# Fitting a minibinder to a bacterial chemotaxis protein

The site on this bacterial chemotaxis protein posed a mixed chemical problem. A helix displayed a tryptophan and two leucines, while the surrounding loops offered charges and backbone groups. A binder had to cover greasy surface without leaving polar atoms buried and unpartnered.

Target sequence: MYSILIADDSWLQRQLISNVLKGNGYELIEAKNGRDAVDRILKEKPDCMILDLLMPDMDGLAVLRFLKEKGLSIPVIVLSADIQNTTRIQCFELGVVDFLNKPAQNDELLKAVQKALQI

Starting 71-residue minibinder: QKKEKIMEIEFDHDDPPSPDEIDKDVREMAEYLKRESGTPVTAKAFRDGNNLIIIFTFDDGSTLVIVVPYD

The two are predicted to dock like this:
């Protein structure tokens, strides 16, 4: 059974994403901000992460830089309201697997997760 | 002609959102939907018994309805 970390400061977004993923047999871990996401990664070692960029304090780009600096090889799918090409490029340079725009359709999210898990 | 999409979300009561968090998140979702559709989107949220009902209404009159069990 695969575990997926959902890092998003929006309660509604976390519930929508959780609903899609639970219906498909994944185990879920939630984080409300970037610091919580980092702590969960280190403690629970999820198989992949769905990461919001626009979080207070420690934003998603800071989370990605932390992972790269620590040499942590967790697959990351970015789900963001920021559609700027520069942000998308930065995420891929930091090694994310996929970049989706909010709101993601259910099939887009599931395909990105399967890609990240290589299944 | 009206199109309705209904989502039911399973809610974990261990960490319920505050009214302020609900309002913030509903407004943010409306902005995302506005950007995707390119047209105005309005939202309302209210309790109906043990459920929180969130309704997003698009410019063409179609709706997205989210039903969240809330105690």
């Amino acid at each position: 059974m695969y575990s997926i970390l959902i890092a998003d400061d929006s309660w509604l977004q976390r519930q929508l994403i959780s609903n899609v993923l639970k219906g498909n047999g994944y185990e879920l871990i939630e984080a409300k901000n970037g610091r919580d996401a980092v702590d969960r990664i280190l403690k629970e070692k999820p198989d992949c992460m769905i990461l919001d960029l626009l979080m207070p304090d420690m934003d998603g780009l800071a989370v990605l830089r932390f992972l790269k600096e620590k040499g942590l090889s967790i697959p990351v799918i970015v789900l963001s309201a920021d559609i700027q090409n520069t942000t998308r490029i930065q995420c891929f340079e930091l090694g994310v697997v996929d970049f989706l725009n909010k709101p993601a359709q259910n099939d887009e999210l599931l395909k990105a997760v399967q890609k990240a898990l290589q299944i | 002609q009206k199109k309705e999409k209904i989502m039911e979300i399973e809610f974990d009561h261990d960490d319920p959102p505050s009214p302020d968090e609900i309002d913030k998140d509903v407004r943010e979702m409306a902005e995302y939907l506005k950007r995707e559709s390119g047209t105005p989107v309005t939202a309302k949220a209210f309790r109906d018994g043990n459920n929180l009902i969130i309704i997003f209404t698009f410019d063409d009159g179609s709706t997205l309805v989210i039903v969240v069990p809330y105690d």

Every structure here was predicted, and every binding outcome was computed from those structures, not measured. Each mutant was made from and compared with the template, meaning the best design up to that point. Residues belong to the binder unless marked as the target's.

## The face of the binder's helix

In silico, K24→Q with R35→M lowered affinity for the target. K24 had formed a salt bridge with target D9, and R35 a hydrogen bond to the backbone of target A81. Glutamine lacks the charge and methionine the donor, so either loss could have mattered, but the mutant could not be placed reliably on the target.

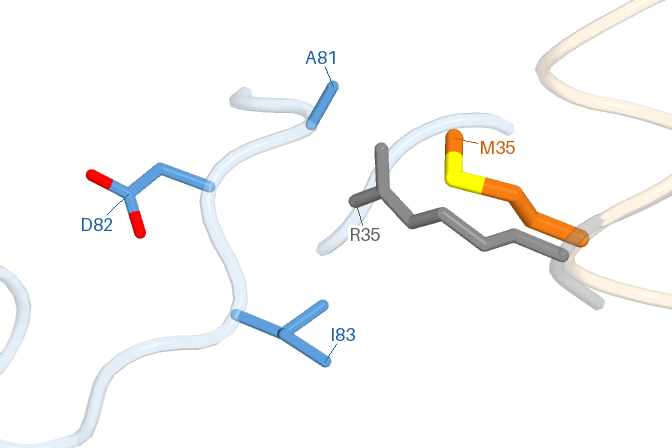
R35→M near target A81, D82 and I83, with the old side chain gray, the new one orange and target residues blue. The close-ups each come from a single predicted structure, whose polar contacts are dashed; only those that persist from model to model count as bonds in the text.

Predicted binding after P17→K and D25→M deteriorated, and the complex became uncertain. P17 had rested against target W11, while D25 had touched target S10 and hydrogen-bonded to the backbone of target W11 and L12. The pair put a charge at a nonpolar contact and a nonpolar group at a polar one.

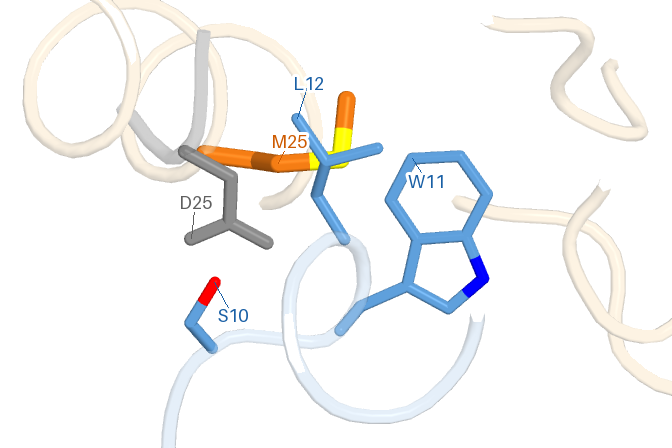
D25→M laid onto the earlier design's pose, beside target S10, W11 and L12.

The model indicated improved binding for M29→Y. Methionine had lain against target L12 and L16, and tyrosine kept both contacts while adding target Q13. Its broad ring and polar tip probably suited a patch where leucines adjoined a glutamine. This mutant became the template.

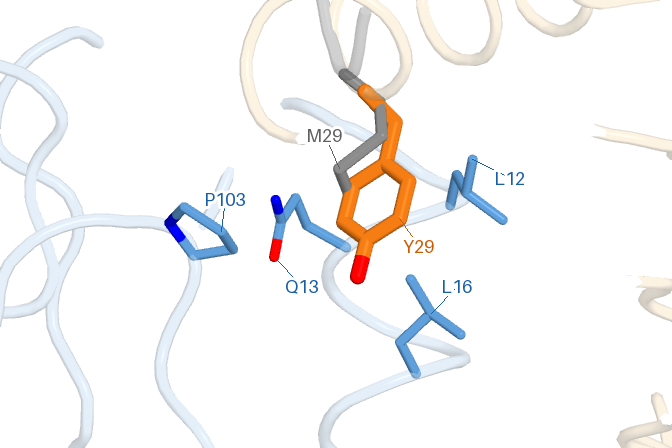
M29→Y among target L12, Q13, L16 and P103.

When introduced next, Y32→I greatly improved predicted binding. Tyrosine had contacted target Q13, A81, K102 and P103, and isoleucine kept all but Q13. Elsewhere, R35 reached target I83 and I9 left target L16. The smaller, branched side chain may have let the helix settle more comfortably against the target's loops. I32 joined Y29 in the template.

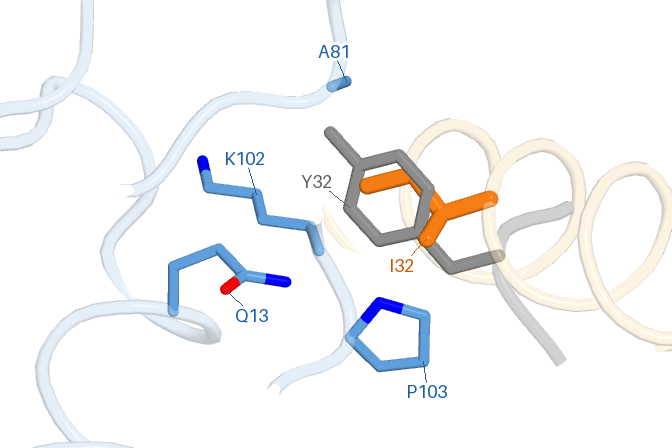
Y32→I with target Q13, A81, K102 and P103.

## The strands and the neighbouring helix

With V68→I, affinity was expected to hold steady. Both side chains leaned on target W11 from the fourth strand, although R35 lost its contact with target I83. The extra carbon apparently offered little, and the template kept valine.

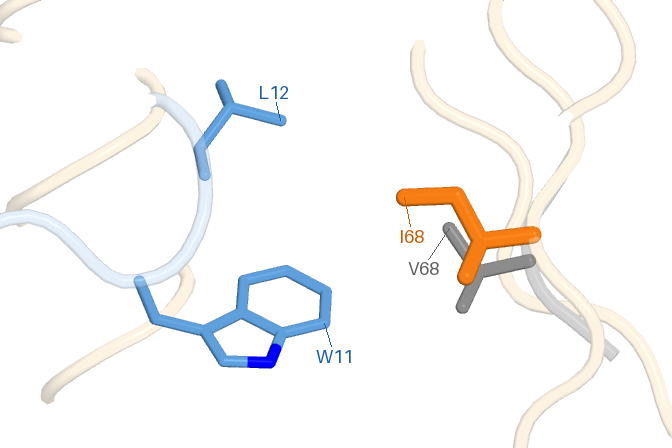
V68→I beside target W11 and L12.

Binding was modelled for P17→S with Y29→E, which hurt it badly and left no dependable complex. P17 had met target W11, and Y29 in this template had spanned target L12, Q13, L16 and P103. Both replacements seemed poor partners for largely nonpolar surfaces, but this mutant could not separate their effects.

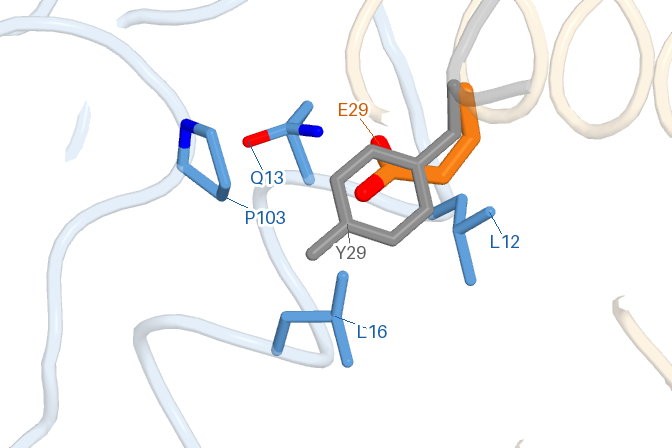
Y29→E laid onto the earlier design's pose, with target L12, Q13, L16 and P103.

In silico, R35→K left affinity about the same. Arginine had hydrogen-bonded to the backbone of target A81 and rested on target I83, whereas lysine only grazed A81. Those contacts therefore looked dispensable, at least with the positive charge preserved. The template kept arginine.

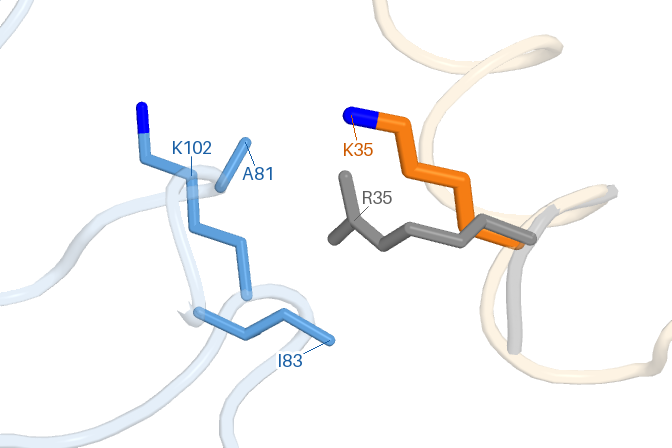
R35→K near target A81, I83 and K102.

Computed binding after I22→D and Y29→R deteriorated sharply, with no trustworthy placement of the binder. I22 had only brushed target W11, but an aspartate there might have disturbed the binder's own packing. Arginine also brought a charge to the position covering target L12 and L16. Either could have been responsible.

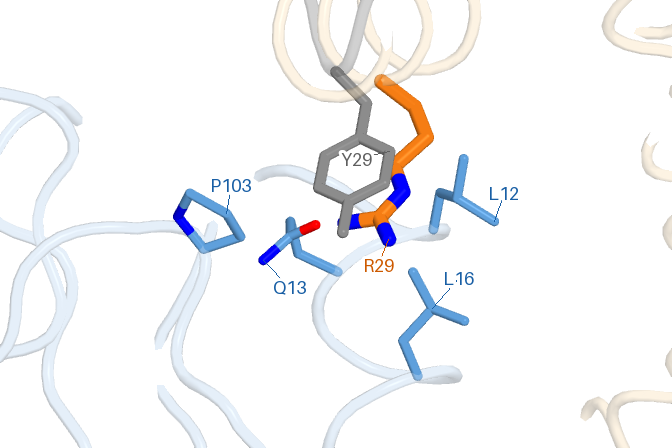
Y29→R with target L12, Q13, L16 and P103.

For L52→Q with V68→T, the model returned essentially unaltered binding. Both original residues had pressed against target W11. Threonine still did, glutamine scarcely reached it, and I22 gained a contact with that tryptophan. These strand positions seemed to tolerate neutral polar groups, though neither mutation was kept.

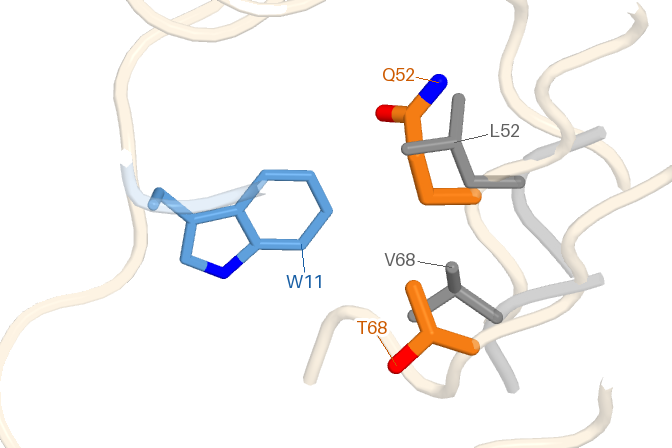
V68→T and L52→Q around target W11.

## The target's tryptophan and nearby polar groups

Introduced together, D25→E and V26→A severely impaired predicted binding. Glutamate kept aspartate's hydrogen bond to the backbone of target W11, added one to target S10, and lay against target S10, W11 and L12. However, alanine lost valine's faint contact with target L12, and the bridge from K24 to target D9 disappeared. The longer acid may have displaced the helix, or alanine may have loosened its packing. Extra contacts did not guarantee a better design.

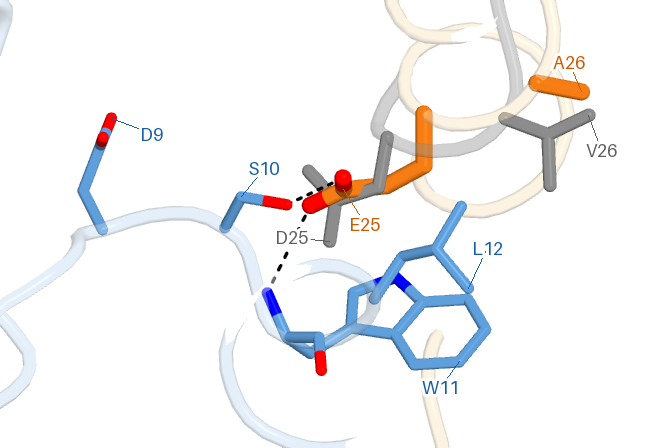
D25→E and V26→A beside target D9, S10, W11 and L12.

With the binder carrying K24→Y and E36→L, affinity was expected to fall. Leucine touched target P103 as glutamate had, but tyrosine gave up the salt bridge to target D9 and found no lasting partner. R35 also left target I83, and target W11 lost V68 while gaining I22. The missing bridge was a plausible cause, though it was not isolated.

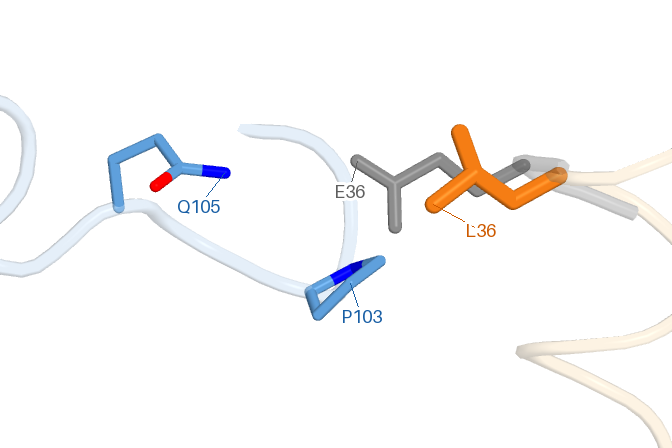
E36→L near target P103 and Q105.

Binding was modelled for P17→S alone, which hurt it greatly. Serine lost proline's contact with target W11, and new contacts from I22 to target W11 and I66 to target L16 did not compensate. Proline probably supplied a compact nonpolar surface for the indole ring. This mutation could by itself have explained the earlier result with Y29→E.

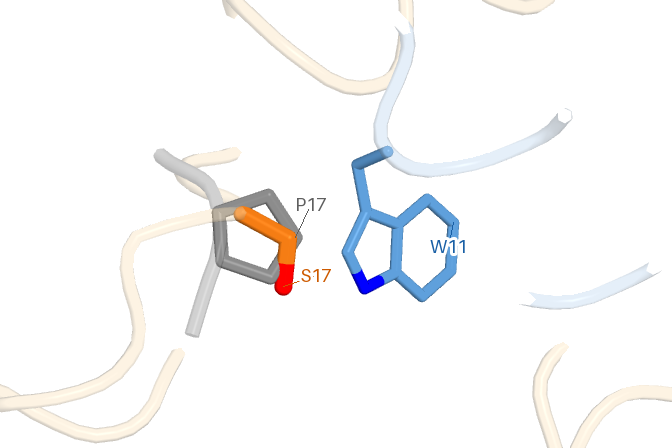
P17→S beside target W11.

In silico, D25→M alone lowered affinity steeply, and no reliable complex emerged. Aspartate had sat against target S10 and hydrogen-bonded to the backbone of target W11. Backbone amides at the start of a helix lack their usual partners, so a carboxylate likely capped them in a way methionine could not.

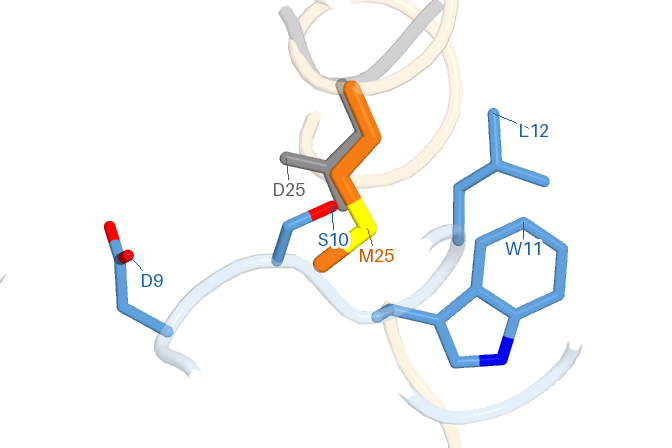
D25→M laid onto the earlier design's pose, near target D9, S10, W11 and L12.

Predicted binding after D25→K also deteriorated drastically, again without a credible placement. Lysine's ammonium group cannot accept the hydrogen bond from target W11, and the amino end of a helix generally prefers negative charge. Its length may have added to the mismatch.

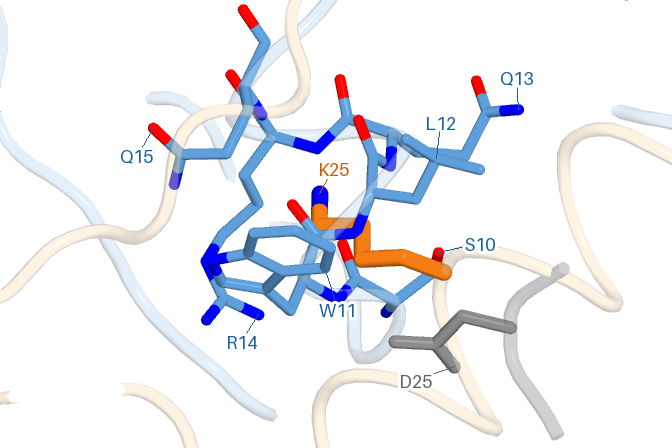
D25→K laid onto the earlier design's pose, along target S10 through Q15.

For F11→L with P17→W, the model showed heavily impaired binding. Leucine lost phenylalanine's glancing contact with target Q15, while the new tryptophan still met target W11. I66 gained target L16, V68 gained target Q15, and R35 lost target I83. These contacts did not readily explain so large a drop, although bulk at position 17 may have shifted the fit.

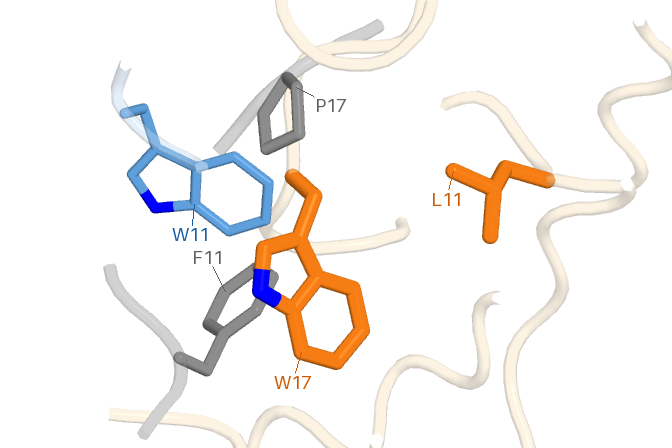
F11→L and P17→W near target W11, with the old binder laid onto the new pose.

## The binder's loop and the rim

When introduced together, E10→N and E21→Q improved predicted binding. Neither glutamate had made a consistent target contact. N10 now skimmed target N19, Q21 lightly touched target D9 and W11, and F11 settled against target S18. Removing negative charge may have eased repulsion near target D9 or let the loop approach, but neither mutation could be credited alone. Both entered the template.

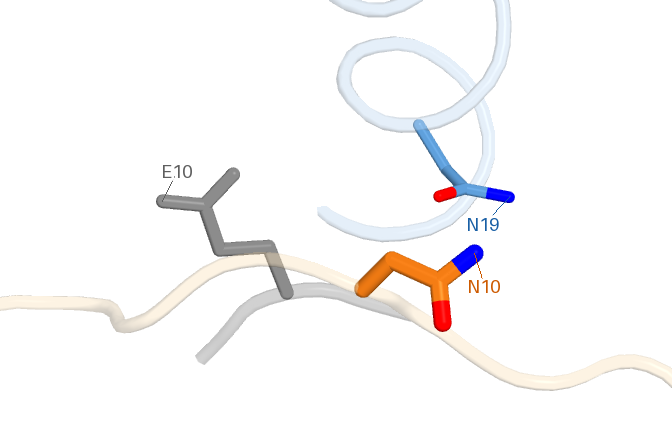
E10→N near target N19, with the old binder laid onto the new pose.

With D15→K, affinity was expected to stay level. Aspartate had formed a salt bridge with target K32, and lysine made no persistent contact. The bridge apparently contributed little, perhaps because water competed for both charges. The template kept aspartate.

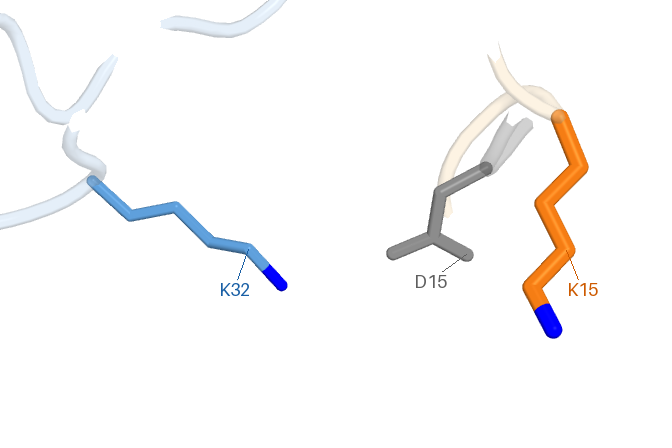
D15→K near target K32.

Binding was modelled for P17→V, which neither helped nor hurt it appreciably. Valine preserved the contact with target W11 that serine had lost, suggesting that a compact nonpolar side chain mattered more than proline's rigid backbone. Proline stayed.

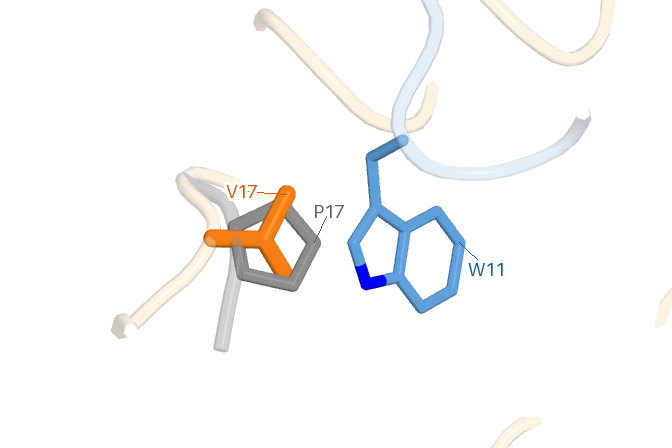
P17→V beside target W11.

## The interface as a whole

The best design carried E10→N, E21→Q, M29→Y and Y32→I. It was predicted to bind far better than the starting design, with a confidently modelled interface.

Final sequence: QKKEKIMEINFDHDDPPSPDQIDKDVREYAEILKRESGTPVTAKAFRDGNNLIIIFTFDDGSTLVIVVPYD

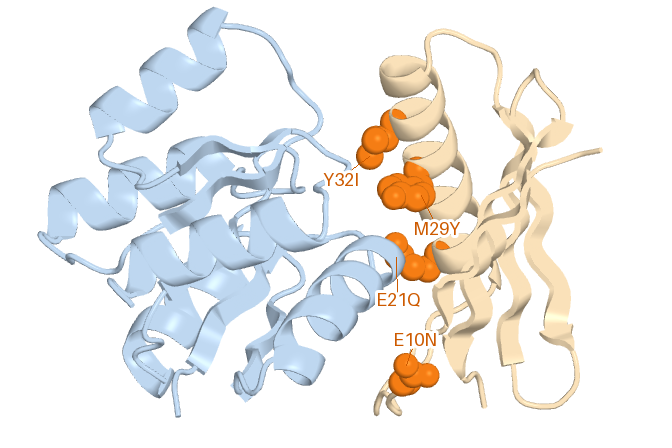
The final complex, with the target pale blue, the binder pale orange and side chains that differ from the start as orange spheres.

The predictions favored an interface built around four binder positions. Position 25 called for aspartate against the backbone at target W11 and L12, and position 17 for proline or valine against target W11. Tyrosine at 29 covered target L12, Q13, L16 and P103, while isoleucine at 32 suited target A81, K102 and P103 much better than tyrosine. Paired mutations also supported neutral amides at 10 and 21 and, tentatively, keeping K24 opposite target D9. Positions 15, 35, 52 and 68 each tolerated some change.

The clearest things to avoid, by the same predictions, were methionine or lysine at 25 and serine at 17. Glutamate at 25, bulk at 17 and charge at 29 also looked risky, though each was tested only alongside another mutation.